User: How does a nanobody get a grip on a mostly helical surface where small glycines and greasy side chains lie among charged groups? The target is a phosphoglycerate mutase family protein from Aspergillaceae.

Target sequence: MGWFSDDSDQADAYNQVTQSPHKAELSHELLGAAASYEAMKAYEKHCAANGKPDTHAEAKELISGFAGVFLDRVIETKGLDYIDKKKAWREAQNHVEELVAEDNY

Starting nanobody: QVQLVESGGGLVQPGRSLRLSCAASGYSISDFSMAWYRQAPGKQRELVASITTTGSTDYADSVKGRFTISRDNGKNTVYLQMNSLKPEDTAVYYCNVMYTNYWGQGTQVTVSS

Predicted complex (target, then binder):
Amino acid sequence: MGWFSDDSDQADAYNQVTQSPHKAELSHELLGAAASYEAMKAYEKHCAANGKPDTHAEAKELISGFAGVFLDRVIETKGLDYIDKKKAWREAQNHVEELVAEDNY
Amino acid sequence: QVQLVESGGGLVQPGRSLRLSCAASGYSISDFSMAWYRQAPGKQRELVASITTTGSTDYADSVKGRFTISRDNGKNTVYLQMNSLKPEDTAVYYCNVMYTNYWGQGTQVTVSS
Repeated sequence: MGWFSDDSDQADAYNQVTQSPHKAELSHELLGAAASYEAMKAYEKHCAANGKPDTHAEAKELISGFAGVFLDRVIETKGLDYIDKKKAWREAQNHVEELVAEDNY
Repeated sequence: QVQLVESGGGLVQPGRSLRLSCAASGYSISDFSMAWYRQAPGKQRELVASITTTGSTDYADSVKGRFTISRDNGKNTVYLQMNSLKPEDTAVYYCNVMYTNYWGQGTQVTVSS
């Protein structure tokens, strides 16, 4: 079960990013929201295979890692040379921090 | 629980080689980008090499052509092959899960006559 609904802003961002053409003009905010959505899906899959981590801090670290992996992949495959990956990752962190604080880890 | 354990450090003469290993547990490295950092006395920790989940690599200018990062997903281990070592490479080397605060304890590399 995903923590972001299928009609959330984050799910919409994910769809916009994944459906965008090569060299599309995407904002850091859009990429961050998309990365947070994918990271939560990857985190749920990880927990199904490995169990939930013991603390919010551990959950946050795993989700942050998954968000970074998504951004690496998208920037590479969509040719987004102009994107500041650290800025996009920080945007994803804002979404992740909010969710982890809410008992969803 | 995610754990990273580095090994392979030591004292070596200039011009020699070492291979560092980072054994991971509690997660699959296939799902994460991985990095090696180093920290010399009195200096800030610096990125040495990184490798993405698709195998793309990046290196600090000071080590390009001499160091090679690789991963073995089957052994859940990341490696740093360090050739043509110089005294300037002396540092504690740390393995890191990128975009996280998961770090190993570090392994000392000392390059000296």

Reply: It has to cover the nonpolar patches while giving nearby charges suitable partners. The structures and outcomes discussed here are computed by a structural model, and none has been confirmed by measurement. Numbering runs sequentially along each chain, without an antibody scheme.

Initially, the binder's CDR1 loop meets target L62, G65, F66 and D72, CDR2 meets V69 and E76, and CDR3 reaches E61, L62, G68, D72 and W89. Each variant is made from, and compared with, the best design so far.

User: Would you expect Y99W, in CDR3, to destabilise the complex?

Reply: No, the complex is likely stabilised. The tyrosine lies against target G68, D72 and W89 and hydrogen-bonds to D72. Tryptophan keeps that bond and the G68 and W89 contacts, and also reaches K85 and K86. Its broader ring probably covers more surface, including the lysines' hydrocarbon stems. Y99W is carried forward.

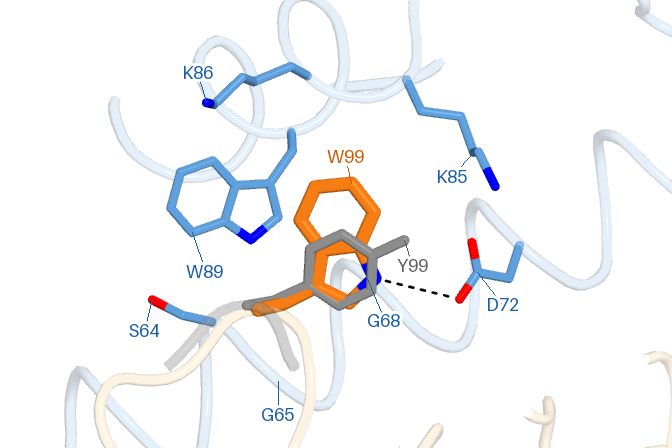
Y99W near target G68, D72, K85, K86 and W89, with the old side chain gray, the new one orange and target residues blue. Here and below, any dashes link polar atoms that lie close in one sampled model; the text follows the consensus of the predictions, so the two can differ.

User: Does T100I, next along the loop, bring about stronger binding?

Reply: No, predicted binding weakens sharply. Threonine rests against target E61, and isoleucine touches both E61 and G65. The added contact does not explain the loss, though a bulkier group with no hydroxyl may fit poorly beside the acid. T100 stays.

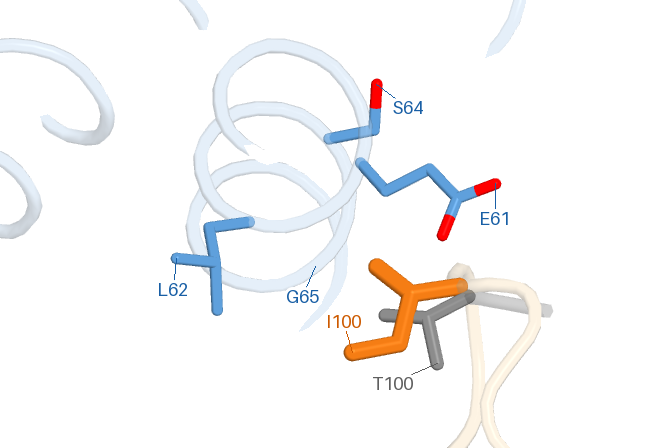
T100I beside target E61 and G65.

User: What does S33N, in CDR1, do to the strength of the complex?

Reply: It is predicted to strengthen it. Serine hydrogen-bonds to target D72, and the longer asparagine does so while also touching V69. Elsewhere, binder Q1 and Y27 gain hydrogen bonds to target E58 and Y27 meets H46, while Y102 leaves L62. The benefit may therefore come partly from the nanobody settling differently. S33N joins Y99W.

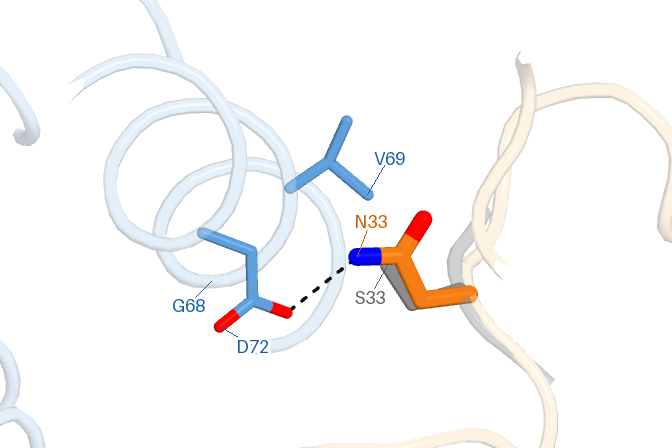
S33N with target G68, V69 and D72.

User: Would Y102D, in CDR3, hurt how this binder sticks to the target?

Reply: Yes, it's predicted to hurt badly. The tyrosine leans on target E61, whereas the aspartate variant cannot be placed reliably on the target. A likely reason is that it replaces a ring with a negative charge close to the acidic E58 and E61.

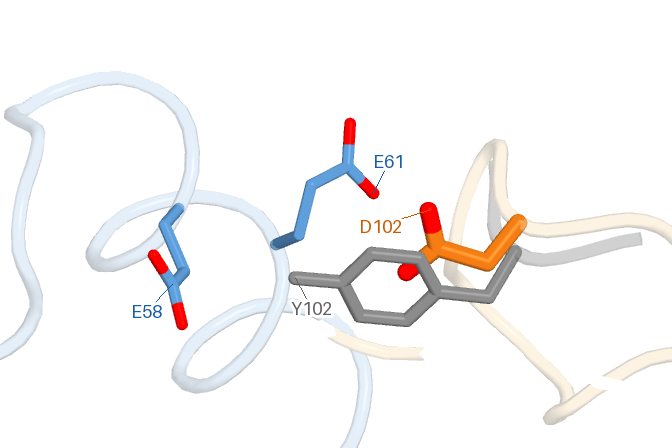
Y102D, laid onto the earlier design's pose, near target E58 and E61.

User: Would you expect Y102R to destabilise the complex?

Reply: No, stability likely stays the same. Arginine replaces the ring's contact with a salt bridge to target E61. However, binder N101 loses its backbone hydrogen bond to E61, and Y27 disengages from E58. The gain and losses may cancel, and Y102 is retained.

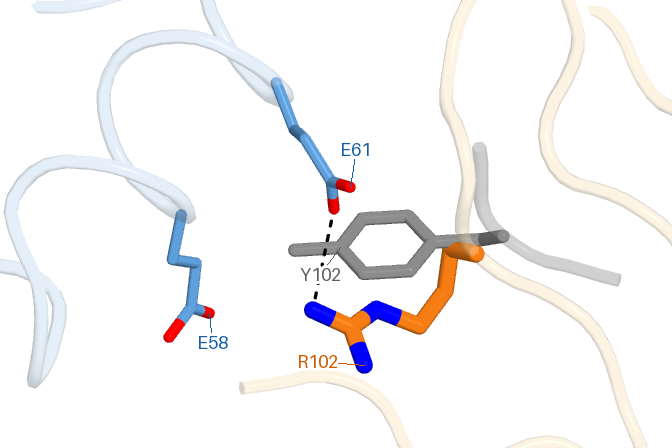
Y102R near target E58 and E61.

User: Does the CDR3 pair T100R/Y102L give stronger binding?

Reply: No, binding is expected to be much weaker. Both original residues touch target E61, and without them no dependable binding arrangement emerges. Arginine might crowd position 100, and leucine lacks the tyrosine's polar tip, but this variant cannot separate their effects.

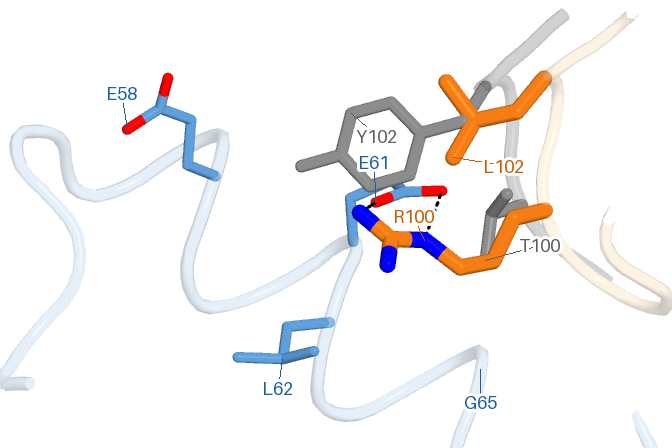
T100R/Y102L with target E58, E61, L62 and G65.

User: What does F32D/S56R, spanning CDR1 and CDR2, do to the complex?

Reply: It weakens it greatly in the prediction. Binder F32 covers target L62, G65 and F66, and S56 hydrogen-bonds to E76. The variant's position on the target is uncertain. Putting a charge on that nonpolar patch is plausibly costly, although S56R may contribute too.

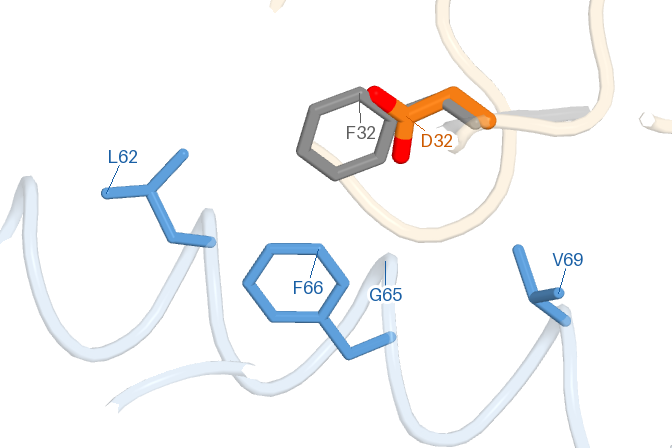
F32D, laid onto the earlier design's pose, near target L62, G65, F66 and V69.

User: Would S56V/Y102T hurt how the binder sticks?

Reply: Yes, it's predicted to hurt. Valine touches target E76 but cannot make the serine's hydrogen bond, and the short threonine only grazes E61, where tyrosine made fuller contact. Binder Y27 also lets go of E58. Either substitution could be responsible, and neither is kept.

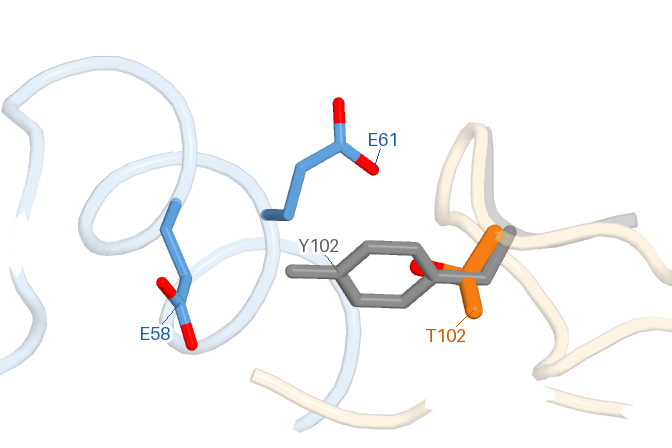
Y102T near target E58 and E61.

User: Would you expect F32E alone to destabilise the complex?

Reply: Yes, it is likely to be severely destabilised. The ring's contacts with target L62, G65 and F66 are given up, and the model finds no convincing placement with glutamate. A carboxylate there would presumably have to shed water without finding a compensating partner.

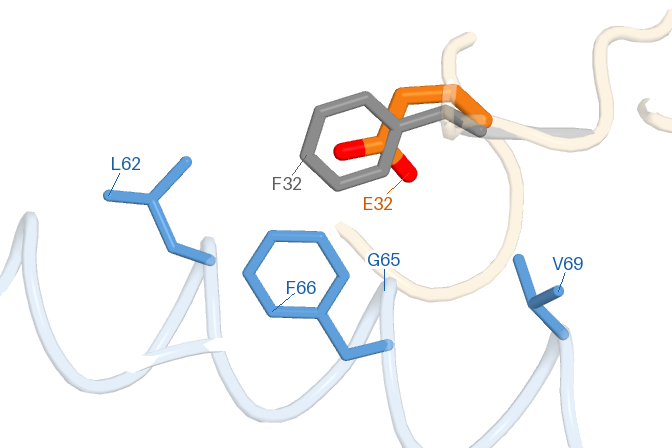
F32E, laid onto the earlier design's pose, near target L62, G65, F66 and V69.

User: Does D31N, in CDR1, bring about stronger binding?

Reply: No, predicted binding matches the best design so far. Aspartate and asparagine both just brush target F66 and V69, so the charge seems to matter little here. Binder Y27 loses its hold on E58 without evident cost. D31 remains.

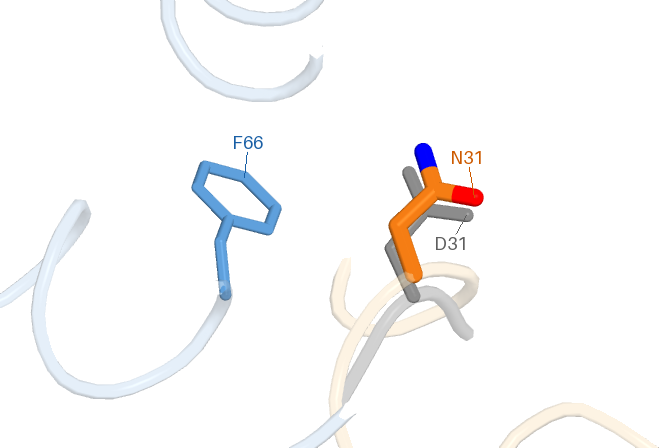
D31N beside target F66.

User: What does Y27L, also in CDR1, do to the strength of the complex?

Reply: Nothing notable is predicted. Tyrosine touches target H46, N50, E58 and L62 and hydrogen-bonds to E58, while leucine reaches only L62. Binder Q1, F32 and T100 lose contacts too. In return, D31 meets target F66, and Y102 meets L62 and bonds to the E58 backbone, which may compensate. The substitution is not adopted.

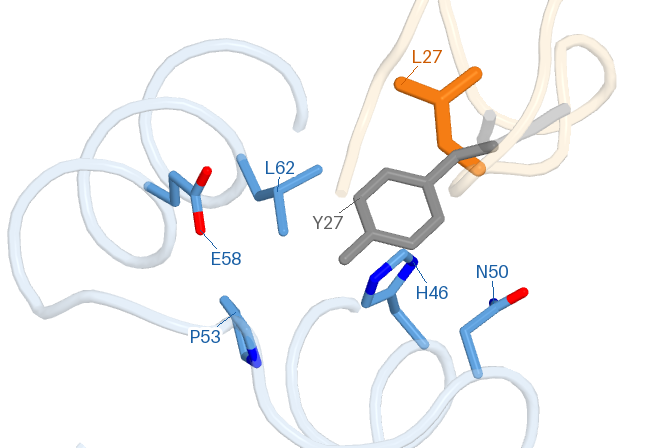
Y27L among target H46, N50, E58 and L62.

User: Would F32Y/N101E, in CDR1 and CDR3, hurt binding?

Reply: Yes, it's predicted to hurt a great deal, leaving no trustworthy bound arrangement. F32Y adds a hydroxyl to the ring covering target L62, G65 and F66. N101E puts an acid on the residue whose backbone bonds to target E61. A buried hydroxyl or charge repulsion could each be at fault.

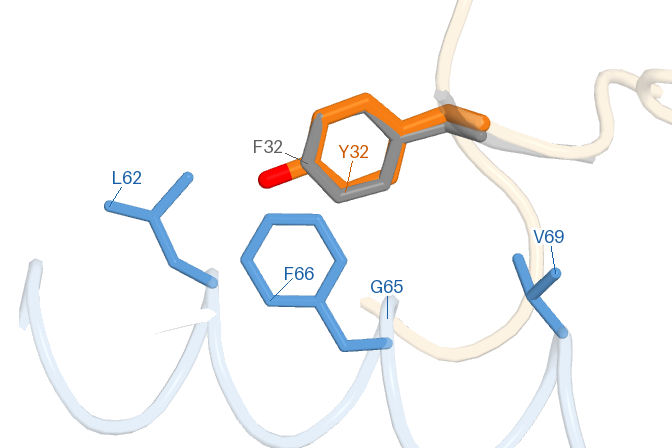
F32Y, laid onto the earlier design's pose, near target L62, G65, F66 and V69.

User: Would you expect T100R by itself to destabilise the complex?

Reply: Yes, likely by a wide margin. Threonine sits against target E61, and although arginine could in principle pair with that acid, the variant has no well-defined placement. Together with T100I, this suggests limited room. T100R could also account for the earlier T100R/Y102L result, so the effect of Y102L remains unknown.

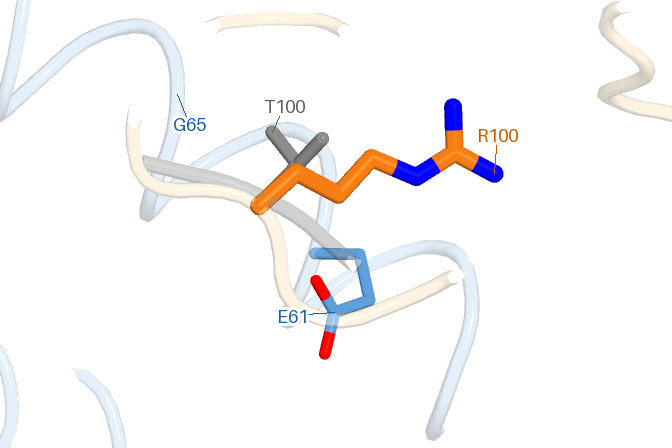
T100R near target E61 and G65.

User: Does the reversion W99Y give stronger binding now that N33 is present?

Reply: No, computed binding weakens. Tyrosine keeps target G68, W89 and the D72 hydrogen bond, and adds a backbone bond to S64, but no longer reaches K85 or K86. Binder D31 and Y102 gain contacts while Y27 loses H46 and E58. Both comparisons at position 99 favor the larger ring, so W99 stays.

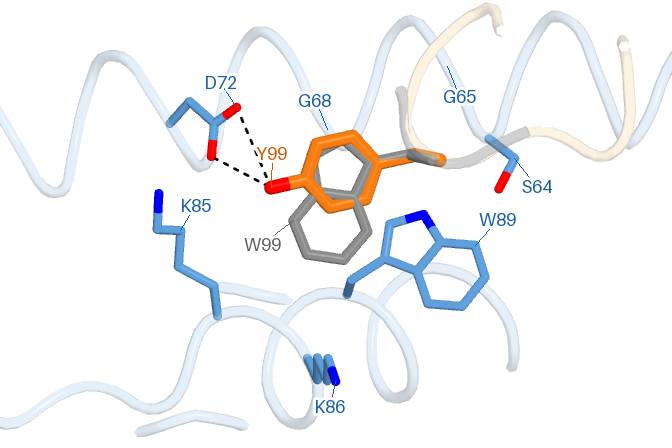
W99Y with target S64, G68, D72, K85, K86 and W89.

User: What does Y27R/T53I, in CDR1 and CDR2, do to the complex?

Reply: It is expected to strengthen it. Arginine keeps the tyrosine's contacts with target H46 and L62, gives up N50, and turns the E58 hydrogen bond into a salt bridge. It also hydrogen-bonds to H46 and the backbone of G51, in a target loop. Isoleucine touches V69 as threonine did, offering a more hydrophobic partner. Binder D31 now bonds to H46 and rests against F66.

Both substitutions make chemical sense, but neither is tested alone, so the credit is shared. Both are carried forward.

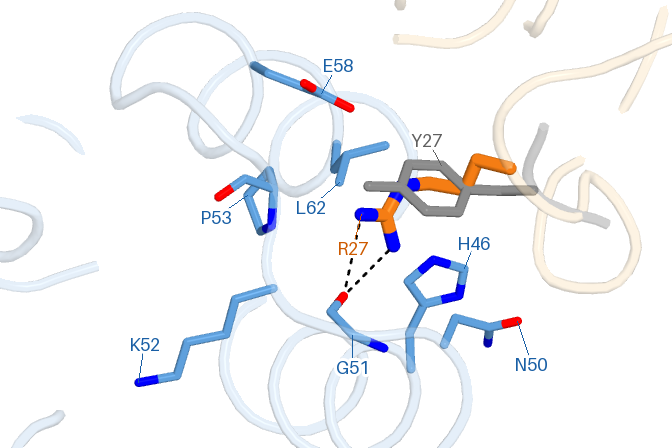
Y27R among target H46, N50, G51, E58 and L62.

User: Would D31R/T100Y hurt how this binder sticks?

Reply: Yes, a large loss is predicted, and the model cannot settle on a bound position. D31R removes the aspartate that bonds to target H46 and touches F66, bringing a positive charge near K45. T100Y puts a large ring where threonine now only skims E61 and G65. Crowding would fit the other results at position 100, but D31R may share the blame.

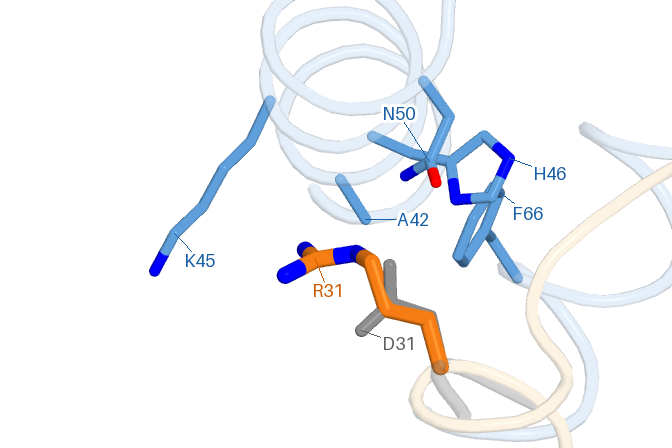
D31R, laid onto the earlier design's pose, near target K45, H46, N50 and F66.

User: Would you expect F32R to destabilise the complex?

Reply: Yes, it is likely destabilised, and markedly. Phenylalanine now contacts target H46, L62, G65 and F66. Arginine keeps L62 and F66 and bonds to the L62 backbone, but loses H46 and G65. Since glutamate also fares poorly, this patch appears to prefer a flat nonpolar ring to a charge of either sign.

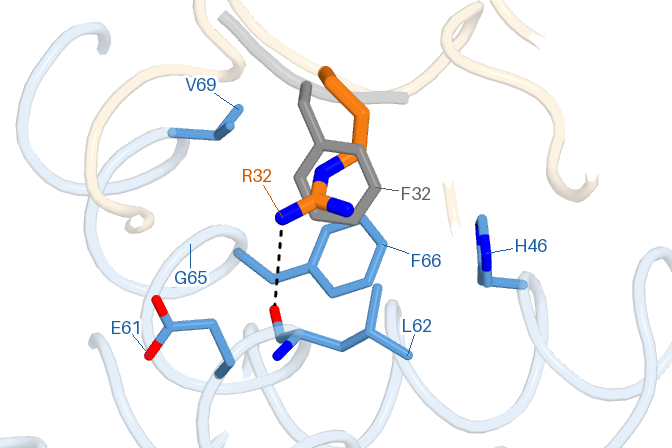
F32R with target H46, L62, G65 and F66.

User: Does D31P bring about stronger binding?

Reply: No, predicted binding is about equal. Proline keeps the contact with target F66 and loses the hydrogen bond to H46. That bond seems dispensable, consistent with the earlier tolerance of asparagine. D31 is retained.

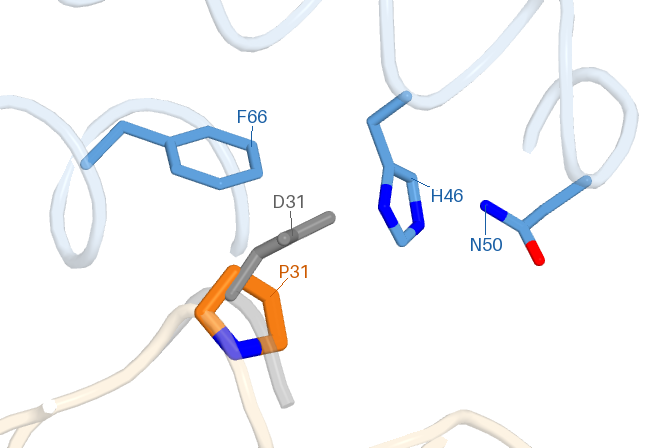
D31P near target H46, N50 and F66.

User: Which design comes out best overall?

Reply: The one carrying Y27R/S33N/T53I/Y99W. It is predicted to bind far better than the starting nanobody, and its interface is modelled with confidence.

Final sequence: QVQLVESGGGLVQPGRSLRLSCAASGRSISDFNMAWYRQAPGKQRELVASITITGSTDYADSVKGRFTISRDNGKNTVYLQMNSLKPEDTAVYYCNVMWTNYWGQGTQVTVSS

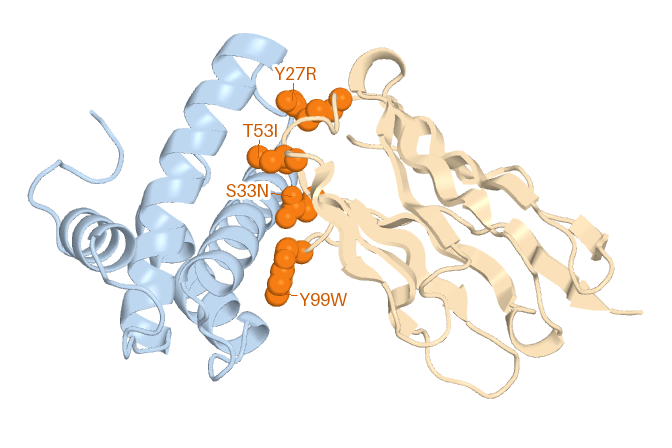
The whole final complex, with the target pale blue, the binder pale orange and side chains that differ from the start as orange spheres.

User: What does this target want from a binder?

Reply: The predictions favor two aromatic anchors: binder F32 over target L62, G65 and F66, and W99 spanning G68, K85, K86 and W89 while bonding to D72. Around them, they favor asparagine at binder position 33 to meet target D72 and V69. They also favor R27 toward target E58, H46 and G51 together with I53 against V69, a benefit shown only for the pair.

Facing target E61, the preference is for a small threonine at binder position 100, the backbone hydrogen bond from N101, and tyrosine or arginine at 102. Position 31 is more forgiving, accepting asparagine or proline. The predictions argue against a charge at 32, added bulk at 100 and aspartate at 102, even where a new side chain offers an extra contact.